Biochemist: The target is an LD-carboxypeptidase from Betaproteobacteria: MPLDKRHFMTLSVSGLSLAACAQLPERALSVQPWWSTTWAPLQPGDVIDVIAPSSPPDDPPATIAAIQAYFARTDLKVRIPKGLIAPTRPLSAANTAERRVAFIEQALHSDAKAIWAILGGGWGSELMPLLRRMRKPARPKPVIGYSDVTALHIFFNHVWGWPTLHGIELGANGDIGNGWNRNPIDETLIVLRGKTPTLTYPLTALNAVATQAEVRDGLRVVGGNSLLLSAMKGSVNFTSDTTHAVLFIESIANGPGEVSRLLDGFLYSPLVRQASAVMFGDFIHVGGRPNPPQEQAQFDFIQRRFAALLEPGGMPVLRAENLFGHGPVNRPLPLNTPARLTLGAAPSLTARSGSE
The starting design is an 86-residue minibinder: MTDFQILQYIVMVKQKLFRTARKFLNENPKDNKKARRLFREKAEAILAKAEEELREAGVSPEEIADVIRTLREAVEALLEWMREQA

A model of the two together, with the target as the first chain:
Amino acid sequence: MPLDKRHFMTLSVSGLSLAACAQLPERALSVQPWWSTTWAPLQPGDVIDVIAPSSPPDDPPATIAAIQAYFARTDLKVRIPKGLIAPTRPLSAANTAERRVAFIEQALHSDAKAIWAILGGGWGSELMPLLRRMRKPARPKPVIGYSDVTALHIFFNHVWGWPTLHGIELGANGDIGNGWNRNPIDETLIVLRGKTPTLTYPLTALNAVATQAEVRDGLRVVGGNSLLLSAMKGSVNFTSDTTHAVLFIESIANGPGEVSRLLDGFLYSPLVRQASAVMFGDFIHVGGRPNPPQEQAQFDFIQRRFAALLEPGGMPVLRAENLFGHGPVNRPLPLNTPARLTLGAAPSLTARSGSE
Amino acid sequence: MTDFQILQYIVMVKQKLFRTARKFLNENPKDNKKARRLFREKAEAILAKAEEELREAGVSPEEIADVIRTLREAVEALLEWMREQA
Repeated sequence: MPLDKRHFMTLSVSGLSLAACAQLPERALSVQPWWSTTWAPLQPGDVIDVIAPSSPPDDPPATIAAIQAYFARTDLKVRIPKGLIAPTRPLSAANTAERRVAFIEQALHSDAKAIWAILGGGWGSELMPLLRRMRKPARPKPVIGYSDVTALHIFFNHVWGWPTLHGIELGANGDIGNGWNRNPIDETLIVLRGKTPTLTYPLTALNAVATQAEVRDGLRVVGGNSLLLSAMKGSVNFTSDTTHAVLFIESIANGPGEVSRLLDGFLYSPLVRQASAVMFGDFIHVGGRPNPPQEQAQFDFIQRRFAALLEPGGMPVLRAENLFGHGPVNRPLPLNTPARLTLGAAPSLTARSGSE
Repeated sequence: MTDFQILQYIVMVKQKLFRTARKFLNENPKDNKKARRLFREKAEAILAKAEEELREAGVSPEEIADVIRTLREAVEALLEWMREQA
């Protein structure tokens, strides 16, 4: 049954006194103690461990050399383990599942201060049973990646309760010094160094709920690539309890027809139905190029249809225009950190960076 | 291979095709026809290897044909995109 505006106002104040809520400074919003987990900011001389949870780069030696050259110009150290990428492996996996997880566990227990994926691609979801067997370290480290690395974000966010960082991979096409329009690695390092303790991103409202002035606080952004979310929803590795979530969904390599079917599957799931909001990232059909105008219109129609179908239940649906995913700009997005969604005429998302 | 694994494989090959197209454009900035010819030759090799890998993984001939059809559509879309960069 859809909730009316009075019900939303009652629910949004039920955990706080009305007077206390009205007096809070915007930046001093309460952080839920059971979700307060942070990593230390990167300092000069700190080590970044590279992992390969999914597919290999097309030219591993060239990619490794480019990553090393980039970090040689910084005050940070990058570490790429010997044997991280197997010389050959069928179906474009970087290594055996056991080896891929062994390198992740090694990075978790090393002196590294951040763990950065070299590439997405495929096969990250098969790691789940092995990831659950890893020994959890005492302190979180930021794990950075996107695309197929969504499988790792799901594990760390849900199973360990850690914050992570959606961000471009070090070997992703053209990003280490050669991105389309910019270098998102630099932006991600600024976040990891603690230079931007909160990040604020403009959003576009896709339904009437999202246009009504309201602040939804105490949220956390979770999600990622639609194919991984679809494959993993309902598993023991992915909580269906999204009552405090902004559910983030981006898409690659699927045309509008395929995306329409994926979204229909999400529409009827607890994952979406229990969420506090849905936020779409980039929906790209063929990677590395803008969608043709006709396809873009079809994606927009499908997203707005999804948003309209959720409107009676009081679900705000929004889109981050050209900010997150497989487009030319892939900005860092903290996952499972304290977040605030501001709805209205100019909606926005504000998220804590995950740094102390 | 599960249906999900096949879909992931398609995504991975499409991304490899894009990176290949971009590489040949960057290496041949003054000769778009050469870039497109080299891309088409490499793309055919990529598709042949994909077909071989799927067969070795036990994917049915009918499903392999569908995958290859999807990948050829991506190749044609990338060739059109490459022409637009001239």
How does it sit?

Structural biologist: The structures and binding outcomes here are all predictions, with no measurements behind them. The binder's first helix supplies most contacts: F4 lies against target L227, L228 and A231, M12 covers target G121 through W123, and K16 and R19 pair with target D58. Helix 2 reaches target L91, and helix 3 meets target V286 and R289.

Biochemist: What does R22->I + L78->F do?

Structural biologist: Binder R22, in helix 1, grazes target N173, while L78, in helix 3, rests on target V286. Predicted binding is much weaker, with no reliable placement. Either swap could be responsible, and the start remains the running best.

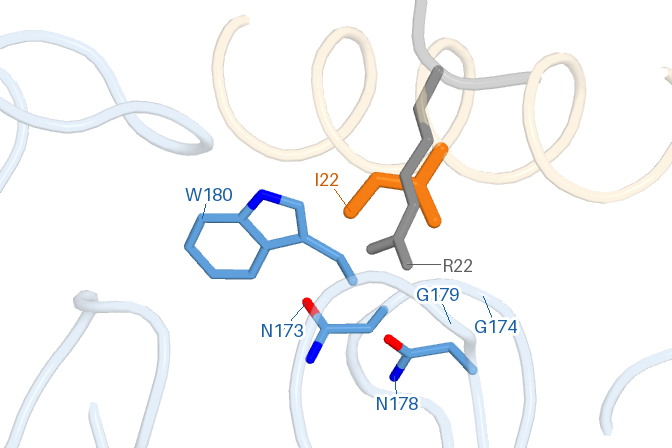
R22->I near target N173 and W180, with the old side chain gray, the new one orange and target residues blue. In every panel, a dashed line is a polar contact in that particular model; the text follows the consensus of the predictions, so the two can differ.

Biochemist: And Q5->M?

Structural biologist: Q5, in helix 1, leans on target W123. The modelled interaction gets stronger, making this mutant the running best. M5 has no lasting partner, but binder M12 and K16 gain contact with target L91, and R22 with target N173, so the benefit may be indirect.

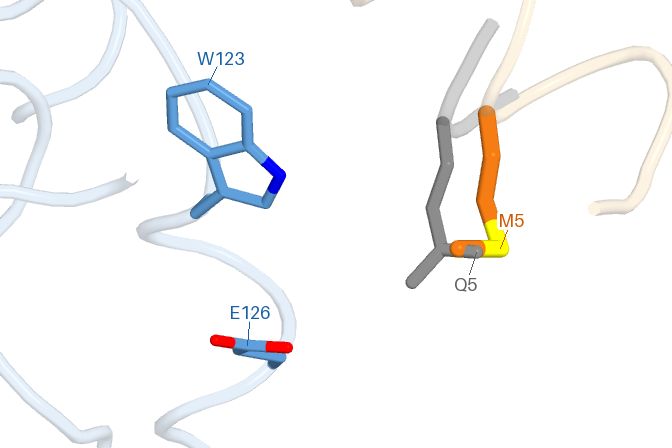
Q5->M near target W123 and E126.

Biochemist: Keeping M5, what about V11->I + V13->I?

Structural biologist: In helix 1, V11 touches target L227 and A253, and V13 touches target L91. The predicted effect is strongly negative. I11 keeps its partners, but binder I13, M12 and K16 lose target L91. The extra bulk may disturb how the helix seats.

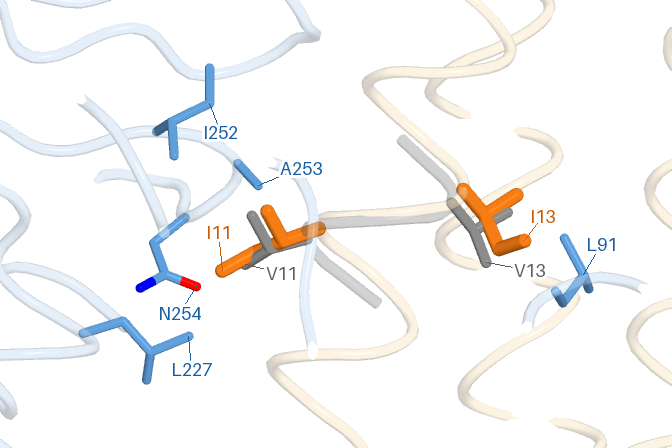
V11->I + V13->I with target L91, L227 and A253.

Biochemist: How about R22->Y + E53->S?

Structural biologist: R22 now hydrogen-bonds to target N173 and touches W180; E53, in helix 2, contacts target L91 and forms a salt bridge with R89. The pair is predicted to weaken binding greatly. Y22 lies on target G179 and W180, while S53 hardly reaches the target. Losing polar contacts at both sites is a plausible cause.

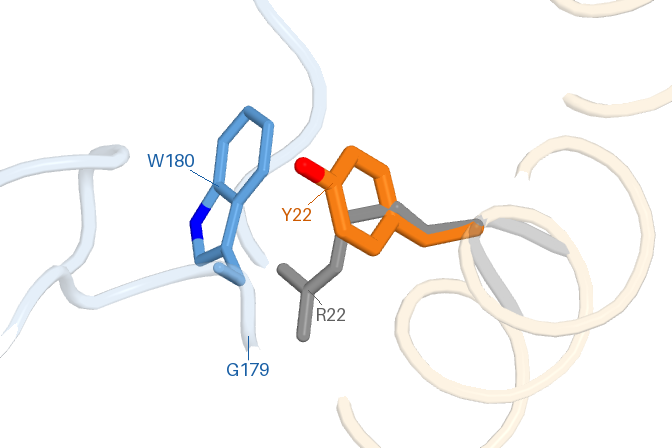
R22->Y by target G179 and W180, with the old binder overlaid on the new pose.

Biochemist: What happens with M12->L + N26->S?

Structural biologist: M12 nestles among target L91, G121 and W123, and N26, further along helix 1, brushes target W180. The modelled interaction gets far weaker, and its arrangement is uncertain. Branched leucine may fit poorly where flexible methionine lay, though the swaps aren't separated.

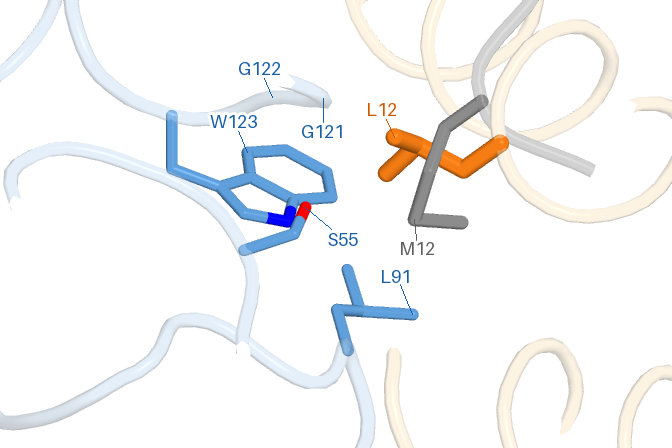
M12->L among target L91, G121 and W123.

Biochemist: And L78->W?

Structural biologist: L78 sits against target V286. Predicted binding is far weaker. W78 still meets V286, but binder K14 loses packing with target A253, and R22 loses contacts with target N173. The large ring probably displaces the binder.

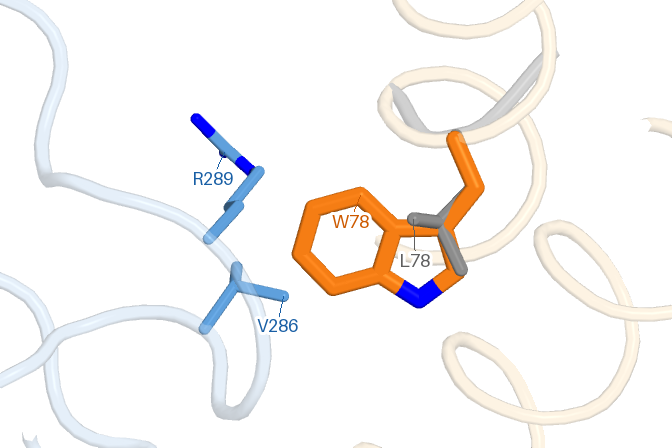
L78->W near target V286 and R289, with the old binder overlaid on the new pose.

Biochemist: What of N26->D + E53->G?

Structural biologist: N26 skims target W180, and E53 engages target R89 and L91. The predicted effect is very negative, and no dependable pose emerges. Glycine removes the salt bridge and may loosen helix 2, though aspartate could contribute.

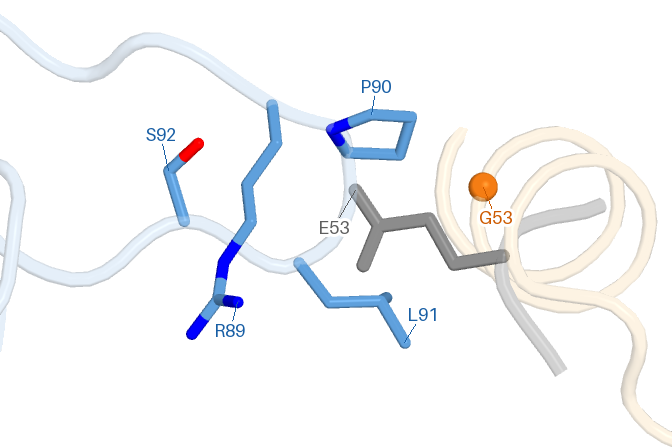
E53->G beside target R89, P90 and L91.

Biochemist: What does M12->P do?

Structural biologist: It replaces the methionine touching target L91, G121 and W123, and is predicted to weaken binding severely. The binder's position is unclear. Proline lacks both methionine's reach and a backbone hydrogen-bond donor, so it likely distorts the helix as well.

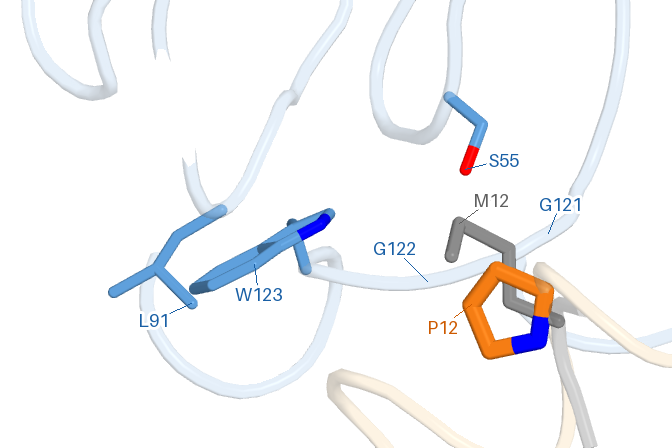
M12->P with target L91, G121 and W123.

Biochemist: And N26->K?

Structural biologist: N26 has only that glancing contact with target W180. Predicted binding is essentially unchanged, so the running best keeps asparagine. K26 just grazes target D175, suggesting a peripheral position.

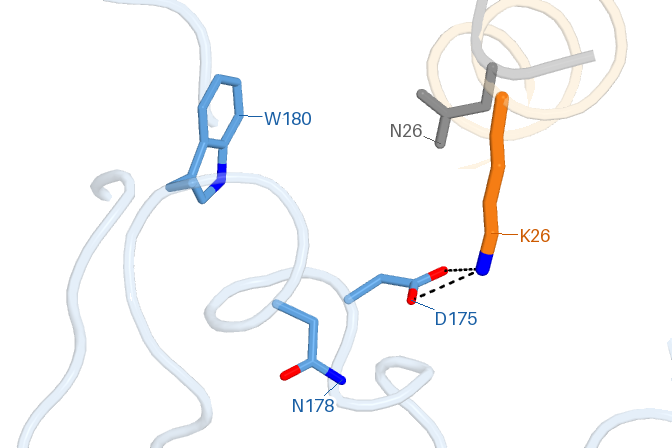
N26->K near target D175 and W180.

Biochemist: How does M12->F fare?

Structural biologist: Again, M12 lies against target L91, G121 and W123. The modelled interaction gets much weaker, leaving no trustworthy pose. A rigid ring may be unable to follow this surface as a slender, flexible chain does.

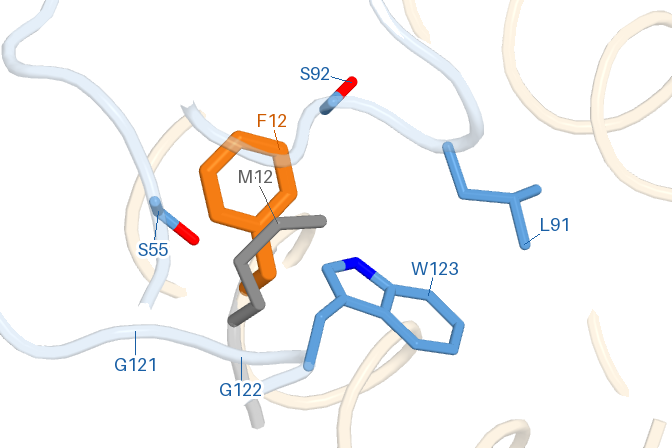
M12->F beside target L91, G122 and W123.

Biochemist: What about E53->Q + A77->V?

Structural biologist: E53 pairs with target R89 and touches L91; A77, in helix 3, scarcely meets target V286 and R289. Predicted binding is weaker. Q53 hydrogen-bonds to the target backbone at P90 and L91 but loses the salt bridge, and V77 finds no steady partner. The missing charge may matter, but so may valine's bulk.

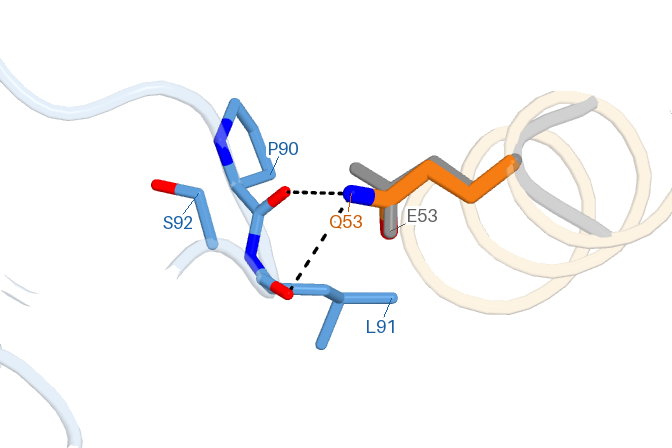
E53->Q near target P90 and L91, with the old binder overlaid on the new pose.

Biochemist: And V11->L + F18->R?

Structural biologist: V11 contacts target L227 and A253, while F18, also in helix 1, lies along target G287 through R289. The predicted effect is heavily negative, with no credible placement. Arginine sacrifices aromatic packing and might repel target R89; leucine might crowd its site.

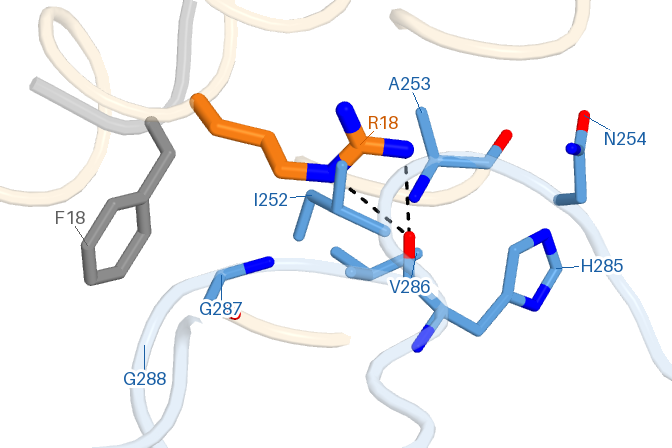
F18->R near target A253, V286, G287 and G288.

Biochemist: What happens with Q8->L + K49->E?

Structural biologist: Q8, in helix 1, hydrogen-bonds to target D148; K49, in helix 2, has no consistent target contact. This mutant is predicted to strengthen binding and becomes the running best. The pose shifts: L8 meets target L227, while E49 pairs with target R89 and touches P90 and L91. Binder K14 also gains a salt bridge to target E258. Hydrophobic packing and charge matching could both help, but neither swap is tested alone.

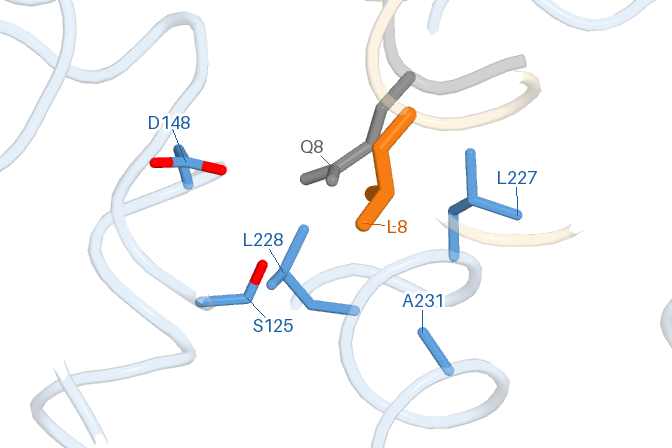
Q8->L near target D148 and L227.

Biochemist: From there, what does K14->R + R22->K do?

Structural biologist: K14, in helix 1, hydrogen-bonds to target A253's backbone and pairs with E258; R22 now only brushes target W180 and G288. Predicted binding is much weaker, with no convincing pose. Both swaps preserve charge, so side-chain shape probably matters at one site or both.

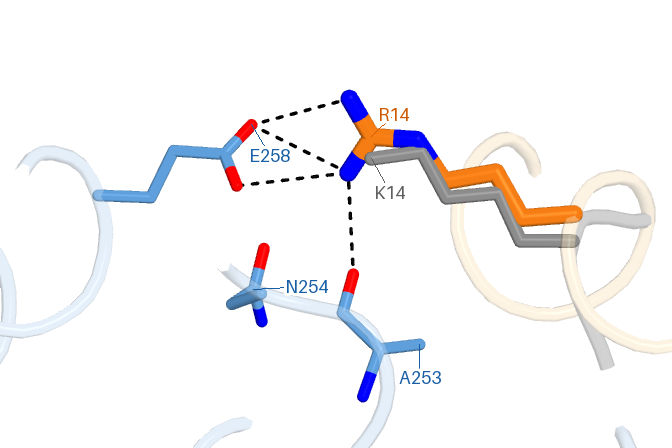
K14->R near target A253, N254 and E258.

Biochemist: Which design is best overall?

Structural biologist: The one carrying Q5->M + Q8->L + K49->E, with a confidently modelled interface and far stronger predicted binding than the start: MTDFMILLYIVMVKQKLFRTARKFLNENPKDNKKARRLFREKAEAILAEAEEELREAGVSPEEIADVIRTLREAVEALLEWMREQA

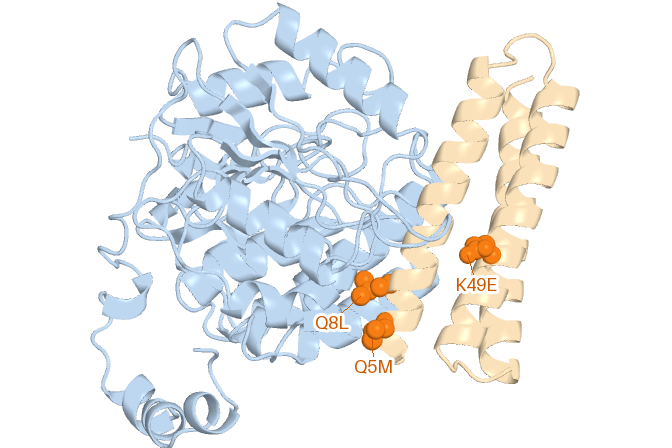
The whole final complex, target pale blue and binder pale orange, with side chains that differ from the start as orange spheres.

Biochemist: So what does this target want from a binder?

Structural biologist: The predictions favor a hydrophobic face on helix 1, with F4, L7, L8 and V11 around target L227, flexible M12 against target L91 and G121 through W123, and aromatic F18 by target A253, V286 and G287. They also prefer methionine to glutamine at position 5.

Complementary charges surround that face: binder K14 pairs with target E258, binder K16 and R19 with target D58, and binder E49, E52 and E56 with target R89.

The predictions disfavor proline or phenylalanine at binder position 12 and tryptophan at 78. Enlarging V11, removing E53's charge, or replacing K14, F18 or R22 also accompanies weaker predicted binding, though only in paired swaps, so those cautions are less certain.